The target is a MarR family transcriptional regulator from Alphaproteobacteria, and the binder is an 87-residue minibinder.

Target sequence: MSTPKQELLAPPLRLSDYLPYHLTVAANAVSNLIGGAYRARFGLTVWQWRVLCTLGAEGAMTAQDVVALSAMDKVTVSRAIQGLRQRGLVSRVKSKADARAFDLHLTAHGRTTYQEIAPVALSYQDQILDDLSPEERRMLLELLRKVCVKARQLAPDE

Starting binder, the first running best: QRFGLTSGDAARIEPAAPLFFQGRTPGDTNEDLDYSDEDLERRAELASKDLSPKERRFFRALYEAFMRDDDKLAFSLQTELAEAAAQ

In silico complex, binder last:
């Protein structure tokens, strides 16, 4: 049939050489392991943890700011914030800069929770990266950032 | 391999996820991003309206895992979709 000849006209896609496959698998494996820092003990999802990190590192901001800073989409951020508010870890106040919006911030309980999880999560990160040199760790982060920037530049709706 | 997706199935499913998570809706001017469960169900229906029954079943499983905060299952389903897309 013609399928084998058509495949020979273009190189076959191989998973071992396909970046999106490797990114998906690595992200899931790393996130599942680091999830041990927050999932069982605190009942948090990875998405809720990322919102805590964003607010913990950057301070109060709007939900749109969380979208911009966390690399998460609007629906995921919305859902995570709702869960964190239900748990009493995040609250909101009307924004001084925009009366149509609220600033989100960690409650005292949210700050304590963030401070308890962060060292455990960083310890898992150190363990995951143990076989990499300091230069390799720095380069990995830089290369991932470069790929993300390029993908956003090429996105049709950006 | 929960759904046995082909690469053709994946090609039709992959655009539906961004339509749900990042797609434009009439309510996207909400600075709070405070979507109700009803709003999210409506967005999920819209995002999946053109999928076949098999493709919709997969999309529905992903949406339901997300809505009940089952991030491990959501990641597993995303991996299955990525594997199928690469075939």
């Amino acid at each position: 049939m013609s399928t084998p000849k058509q495949e020979l006209l273009a190189p076959p896609l191989r998973l071992s050489d396909y970046l999106p496959y490797h990114l998906t698998v690595a992200a899931n494996a790393v996130s599942n392991l680091i999830g041990g820092a927050y999932r069982a003990r605190f009942g948090l999802t990875v998405w809720q943890w990322r919102v805590l990190c964003t607010l913990g590192a950057e301070g109060a901001m709007t939900a749109q700011d969380v979208v911009a800073l966390s690399a998460m989409d609007k629906v995921t951020v919305s859902r995570a914030i709702q869960g964190l508010r239900q748990r009493g870890l995040v609250s909101r106040v009307k924004s001084k800069a925009d009366a149509r919006a609220f600033d989100l911030h960690l409650t005292a309980h949210g700050r304590t929770t963030y401070q308890e999880i962060a060292p455990v999560a960083l310890s898992y990160q150190d363990q995951i990266l143990d076989d990499l040199s300091p230069e390799e760790r720095r380069m990995l982060l830089e290369l991932l950032r470069k790929v993300c920037v390029k993908a956003r530049q090429l996105a049709p709706d950006e | 391999q929960r759904f046995g997706l082909t690469s053709g199935d994946a090609a039709r499913i992959e655009p539906a996820a961004p339509l749900f998570f990042q797609g434009r809706t009439p309510g996207d001017t909400n600075e709070d991003l405070d979507y109700s469960d009803e709003d999210l169900e409506r967005r999920a229906e819209l995002a999946s309206k053109d999928l076949s029954p098999k493709e919709r079943r997969f999309f529905r499983a992903l949406y339901e895992a997300f809505m009940r905060d089952d991030d491990k299952l959501a990641f597993s389903l995303q991996t299955e979709l990525a594997e199928a897309a690469a075939q």

Every structure and every effect below was computed, with each effect judged from the modelled interface; nothing was measured.

### Variant 1: A74M

A74 sat in the binder's helix 4, where its small methyl group rested against the target's W47. The swap put a longer, flexible, nonpolar side chain there.

A74M in the binder was expected to leave affinity for the target about the same, so the running best stayed as it was. M74 only grazed W47. F75 gained contact with that tryptophan while F66 and D71 lost theirs, so the extra bulk probably just redistributed the packing.

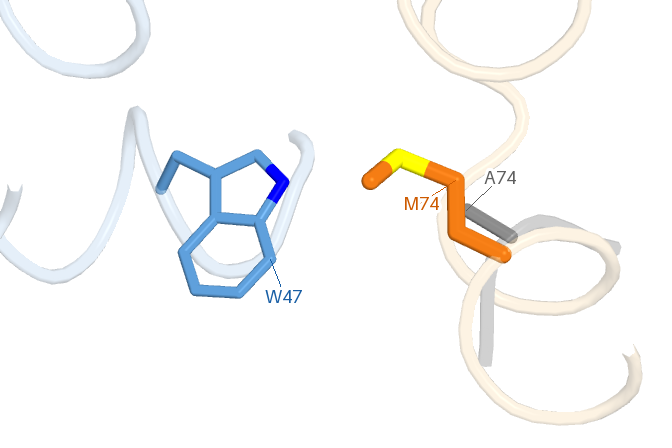
Close-up of A74M, with the old side chain in gray, the new one in orange and the target's W47 in blue. The close-ups each come from a single predicted structure, whose polar contacts are dashed; some don't hold up in repeat predictions, and the text doesn't count them.

### Variant 2: E31H, Y35F and K72D

Three swaps came together. In a binder loop, E31 lightly touched the target's Q64 and R100, and Y35 lay against V75 and S78 while its backbone hydrogen-bonded to S78 and Q82. In helix 4, K72 lay against R39, a pairing of like charges.

The outcome of E31H, Y35F and K72D was a predicted loss of binding to the target, and none was kept. That wasn't obvious from the local contacts: H31 packed against R100, F35 kept its neighbors and added K74, and D72 formed a salt bridge with R39. However, F66 and D71 both lost contact with W47. The trial can't say which swap was responsible.

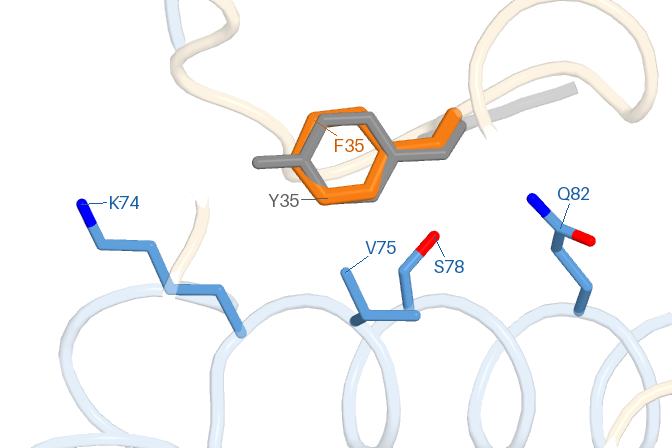
Close-up of Y35F, with the target's K74, V75, S78 and Q82.

### Variant 3: D71I

D71, in helix 4, made a salt bridge with the target's R39, hydrogen-bonded to the backbone of V46, and packed against T45, V46 and W47. Isoleucine is similar in bulk but has no charge and can't hydrogen-bond through its side chain.

Engineered into the running best, the D71I mutation was predicted to loosen binding to the target by a large margin, and it was dropped. The model no longer placed the binder with any confidence, so there were no new contacts to read. The likely reason is the lost negative charge opposite R39.

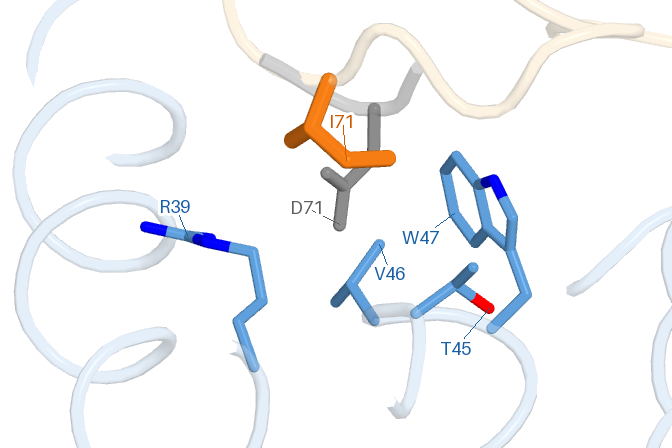
Close-up of D71I, with the target's R39, T45, V46 and W47.

### Variant 4: R24I

R24 sat in the loop after helix 1 and formed a salt bridge with D157, near the target's C-terminal end. Isoleucine replaced that positive charge with a greasy side chain.

What R24I produced, where the target is concerned, was much weaker predicted binding, and R24 stayed. Again the model gave no trustworthy placement. Losing the charge that paired with D157 may have contributed, though one salt bridge seems a thin explanation for so large a drop.

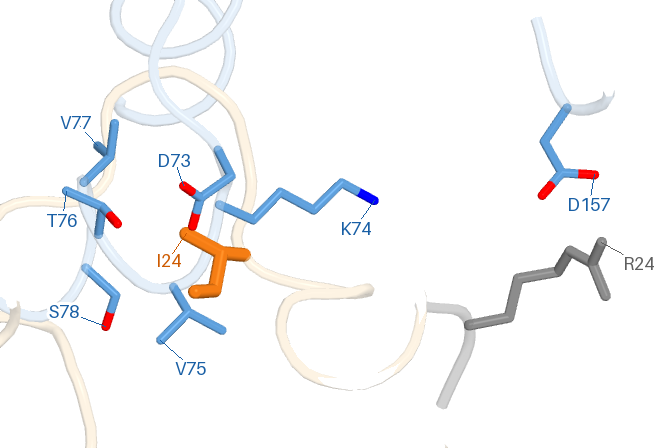
Close-up of R24I, laid onto the earlier design's pose, with the target's D73, K74, V75, T76, V77, S78 and D157.

### Variant 5: Q22E and T79N

Q22, in helix 1, packed against the target's D73. T79, in helix 4, hydrogen-bonded to N28. One swap introduced a negative charge, and the other exchanged a hydroxyl for an amide.

Q22E and T79N in the binder were together expected to raise affinity for the target, and both were carried forward. The contacts don't explain the gain. E22 still packed against D73, now with two negative charges close together, and N79 kept the hydrogen bond to N28. The pair was never split, so neither swap can claim the credit.

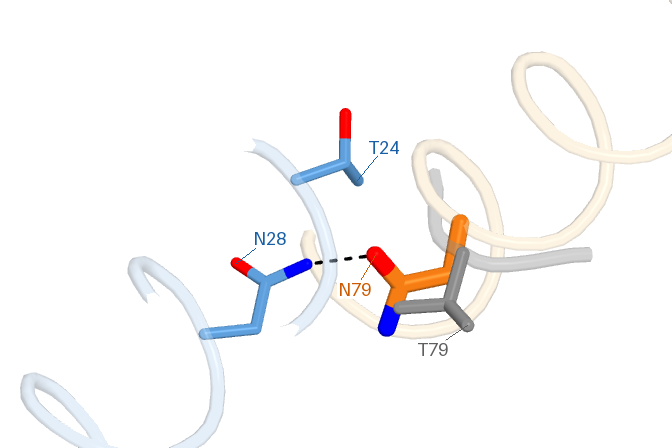
Close-up of T79N, with the target's T24 and N28.

### Variant 6: P18F

P18 lay in helix 1 and had no steady contact with the target. Phenylalanine brought a large aromatic ring to the same spot.

The outcome of P18F was a predicted gain in binding to the target, and F18 joined the running best. The ring itself did little, just brushing E158. The clearer changes were elsewhere: the backbone of G23 hydrogen-bonded to K74, and R43 packed against V75, although it also came near the like-charged K74. The benefit may therefore have been indirect.

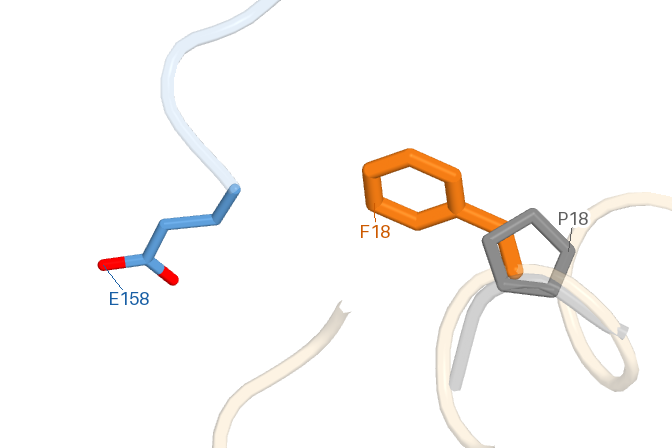
Close-up of P18F, with the target's E158.

### Variant 7: E83K

E83, toward the end of helix 4, had only a slight contact with the target's Y21. Lysine reversed its charge.

Engineered into the running best, the E83K mutation was predicted to preserve binding to the target at about the same level, so E83 stayed. K83 had no steady contact, while E31 picked up a salt bridge with R100. With so little contact at 83 to begin with, there was probably little to lose.

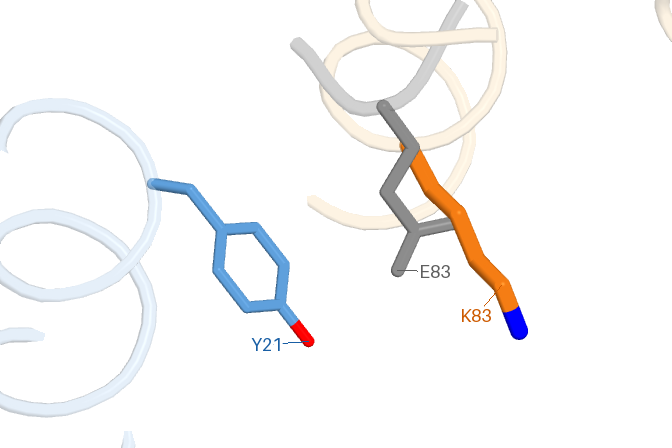
Close-up of E83K, with the target's Y21.

### Variant 8: E22Q and D71Q

This variant returned position 22 to glutamine, removing the negative charge near the target's D73. It also swapped D71, with its R39 salt bridge and its contacts at T45, V46 and W47, for a longer, neutral amide.

What E22Q and D71Q produced, where the target is concerned, was much weaker predicted binding, and both were rejected. Q22 still packed against D73. Q71 kept the hydrogen bond to V46's backbone and touched V46 and W47, but it lost R39. Contacts from F66, K72 and A74 went too. The missing charge at 71 is a reasonable suspect, though the swaps weren't separated.

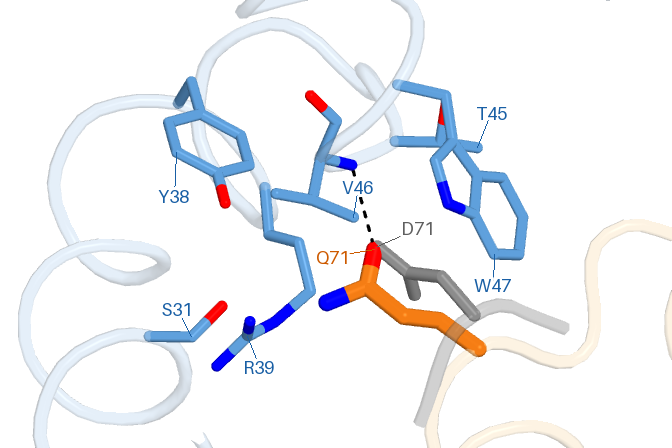
Close-up of D71Q, with the target's S31, Y38, R39, T45, V46 and W47.

### Variant 9: E22F and D37H

E22 packed against the target's D73 despite the like charges. D37, in helix 2, made a salt bridge with R79. The swaps placed an aromatic ring at 22 and a histidine at 37.

E22F and D37H in the binder were expected to lower affinity for the target, so neither was kept. F22 still packed against D73, but H37 had no steady contact. F75 gained packing against N28 and S31, which evidently didn't compensate. Losing the acid opposite R79 may have hurt, but E22F can't be ruled out.

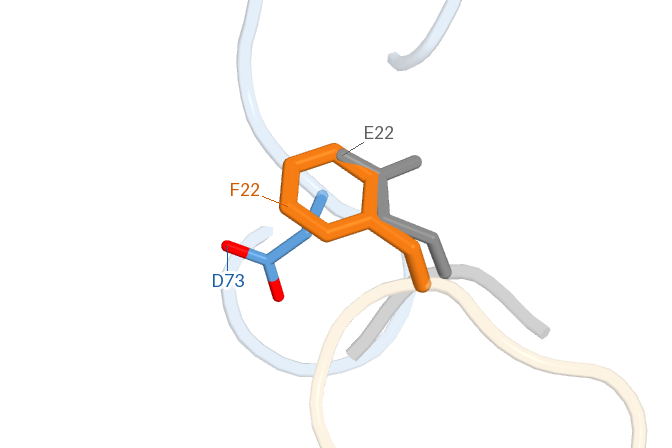
Close-up of E22F, with the target's D73.

### Variant 10: E83R

Position 83 came up again, this time with arginine replacing the glutamate that lightly touched the target's Y21.

The outcome of E83R was no real predicted change in binding to the target, and E83 stayed. Like the lysine before it, R83 found no steady partner. Reversing the charge here seems to matter little, probably because the site sits at the margin of the interface.

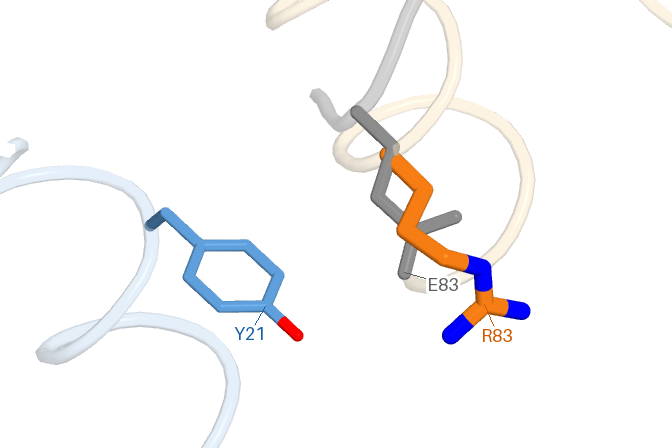
Close-up of E83R, with the target's Y21.

### Variant 11: F20I, D34S and F66E

F20, in helix 1, packed against the target's V75. D34, in a loop, hydrogen-bonded to Q82 and made a salt bridge with R92. F66, in helix 3, covered W47, V75, T76 and R79. The swaps gave a smaller nonpolar group, a neutral hydroxyl and a negative charge, in that order.

Engineered into the running best, F20I, D34S and F66E were together predicted to loosen binding to the target severely, and all three were discarded. No reliable placement came out of the model. A charge in place of F66's ring is a poor match for V75 and W47, but the trial doesn't apportion the damage.

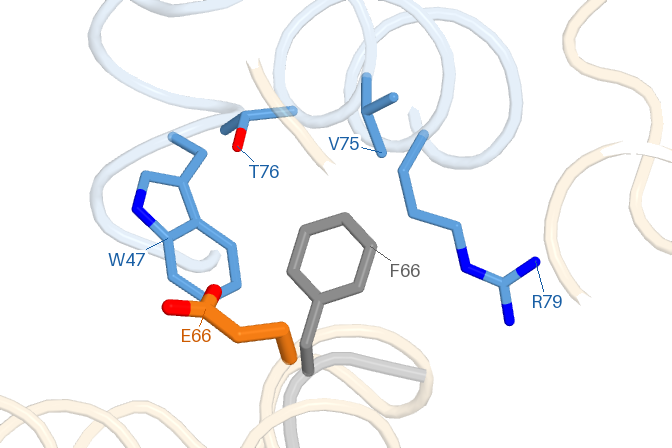
Close-up of F66E, laid onto the earlier design's pose, with the target's W47, V75, T76 and R79.

### Variant 12: Y35E

Y35 packed against the target's V75 and S78, and its backbone hydrogen-bonded to S78 and Q82. Glutamate replaced the aromatic ring with a charged chain.

What Y35E produced, where the target is concerned, was much weaker predicted binding, so Y35 stayed. Only the backbone bond to Q82 survived at this position. The binder also shifted, costing contacts from G23, D32 and L33. A charged group is likely a poor substitute for an aromatic one against V75.

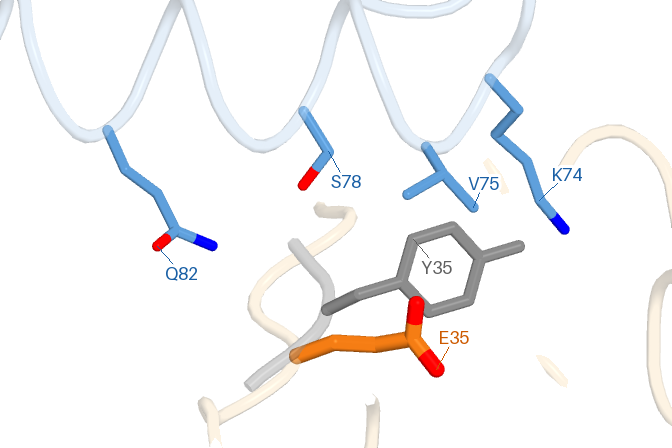
Close-up of Y35E, with the target's K74, V75, S78 and Q82.

### Variant 13: P15A, R24K and A74M

P15, in helix 1, had no steady target contact. R24 now only grazed the target's K74, no longer pairing with D157. A74 packed against W47, and its methionine swap was back, this time in company.

P15A, R24K and A74M in the binder were together expected to raise affinity for the target, and all three were carried forward. A15 still touched nothing, K24 kept its positive charge and its slight contact, and M74 packed against W47. D69 gained a salt bridge with R79, which may have helped. A74M alone had made little difference in the starting design, so the source of the gain is open.

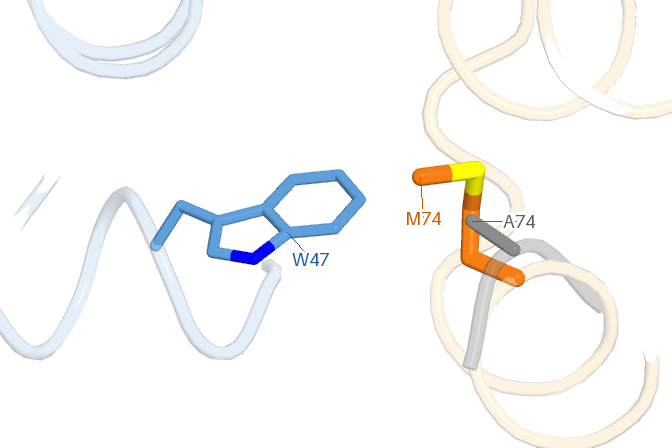
Close-up of A74M, with the target's W47.

### Variant 14: D71P

D71 still held its salt bridge with the target's R39, its hydrogen bond to V46's backbone, and its packing against T45, V46 and W47. Proline offered neither charge nor a side-chain hydrogen bond.

The outcome of D71P was a predicted loss of binding to the target, and D71 stayed. P71 made no steady contact, and the D69 salt bridge with R79 and the N79 hydrogen bond to N28 disappeared as well. The missing negative charge again fits the result.

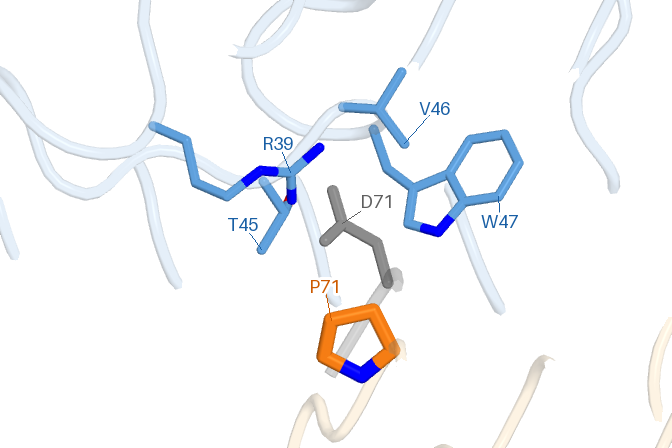
Close-up of D71P, with the target's R39, T45, V46 and W47.

### Variant 15: D28S

D28, in a binder loop, formed a salt bridge with the target's K74. Serine is smaller and uncharged.

Engineered into the running best, the D28S mutation was predicted to preserve binding to the target at about the same level, so D28 stayed. S28 had no steady contact, and the salt bridge between D69 and R79 was lost too. Apparently neither ionic pair was essential in the model.

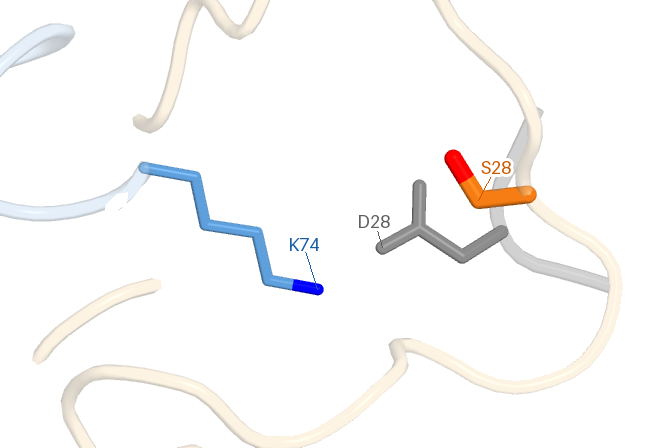
Close-up of D28S, with the target's K74.

### Variant 16: L33A and D71Q

L33, in a loop, packed against the target's A63, Q64 and K74, with a backbone hydrogen bond to S78. L33A trimmed that side chain, while D71Q again removed the acid facing R39.

What L33A and D71Q produced, where the target is concerned, was much weaker predicted binding, and neither was kept. A33 held on to K74 and S78 but lost A63 and Q64. Q71 touched only T45. Reduced nonpolar bulk and a lost charge could both have contributed.

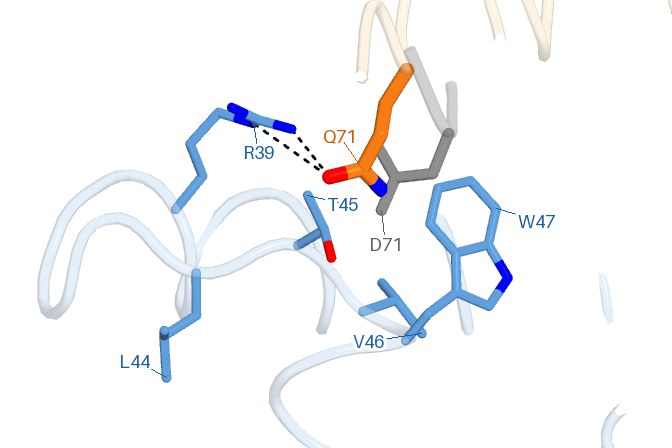
Close-up of D71Q, with the target's R39, L44, T45, V46 and W47.

### Variant 17: L33F and D71A

Here L33, with the same contacts as before, became a larger aromatic residue, and D71 was cut back to a methyl group.

L33F and D71A in the binder were expected to lower affinity for the target, and both were dropped. F33 kept all of L33's contacts and added V67, yet A71 only skimmed V46 and W47 and lost R39. The missing acid at 71 is the likelier cause, though the pairing leaves some doubt.

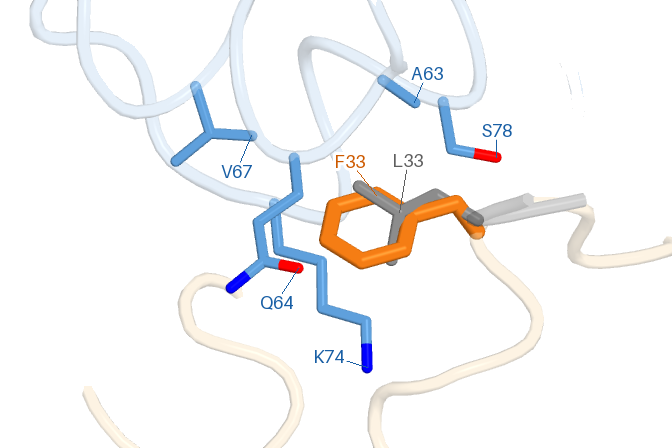
Close-up of L33F, with the target's A63, Q64, V67, K74 and S78.

### The final design

The overall best was the running best from variant 13, carrying P15A, P18F, Q22E, R24K, A74M and T79N. Its predicted binding was far better than that of the starting design.

Final binder: QRFGLTSGDAARIEAAAFLFFEGKTPGDTNEDLDYSDEDLERRAELASKDLSPKERRFFRALYEAFMRDDDKLMFSLQNELAEAAAQ

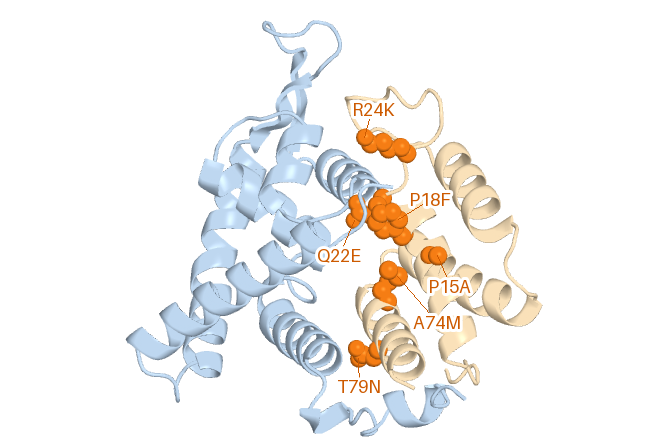
The whole final complex, with the target in pale blue, the binder in pale orange, and the side chains that differ from the start shown as orange spheres.

### What this target wants from a binder

The predictions most consistently favor an aspartate at binder position 71, facing the target's R39 and the V46 backbone. Isoleucine and proline each lost ground alone, and glutamine and alanine did so alongside other swaps. Negative charge is the feature all four lacked.

Around the target's V75, the predictions favor nonpolar and aromatic side chains. Y35 is the best-tested case: glutamate was strongly disfavored, while phenylalanine was only tried in a losing trio. F20 and F66 also cover this patch, but their swaps were never isolated. L33 fills a neighboring pocket around A63, Q64 and K74, and its preferred size remains unsettled because both replacements came with a change at D71.

The acids D34 and D37 suit the target's R92 and R79, though they too were tested only in combination. At position 24, a positive charge looks prudent: isoleucine was heavily disfavored, while lysine was part of a winning set. Positions 28 and 83 appear forgiving, at least for the swaps tried. At 74, methionine was neutral alone and acceptable in the final design.

The main things to avoid are losing the acid at 71 and placing a charge where Y35 meets the target. The gains at 15, 18, 22 and 79 are useful leads, but their contacts don't yet yield a general rule.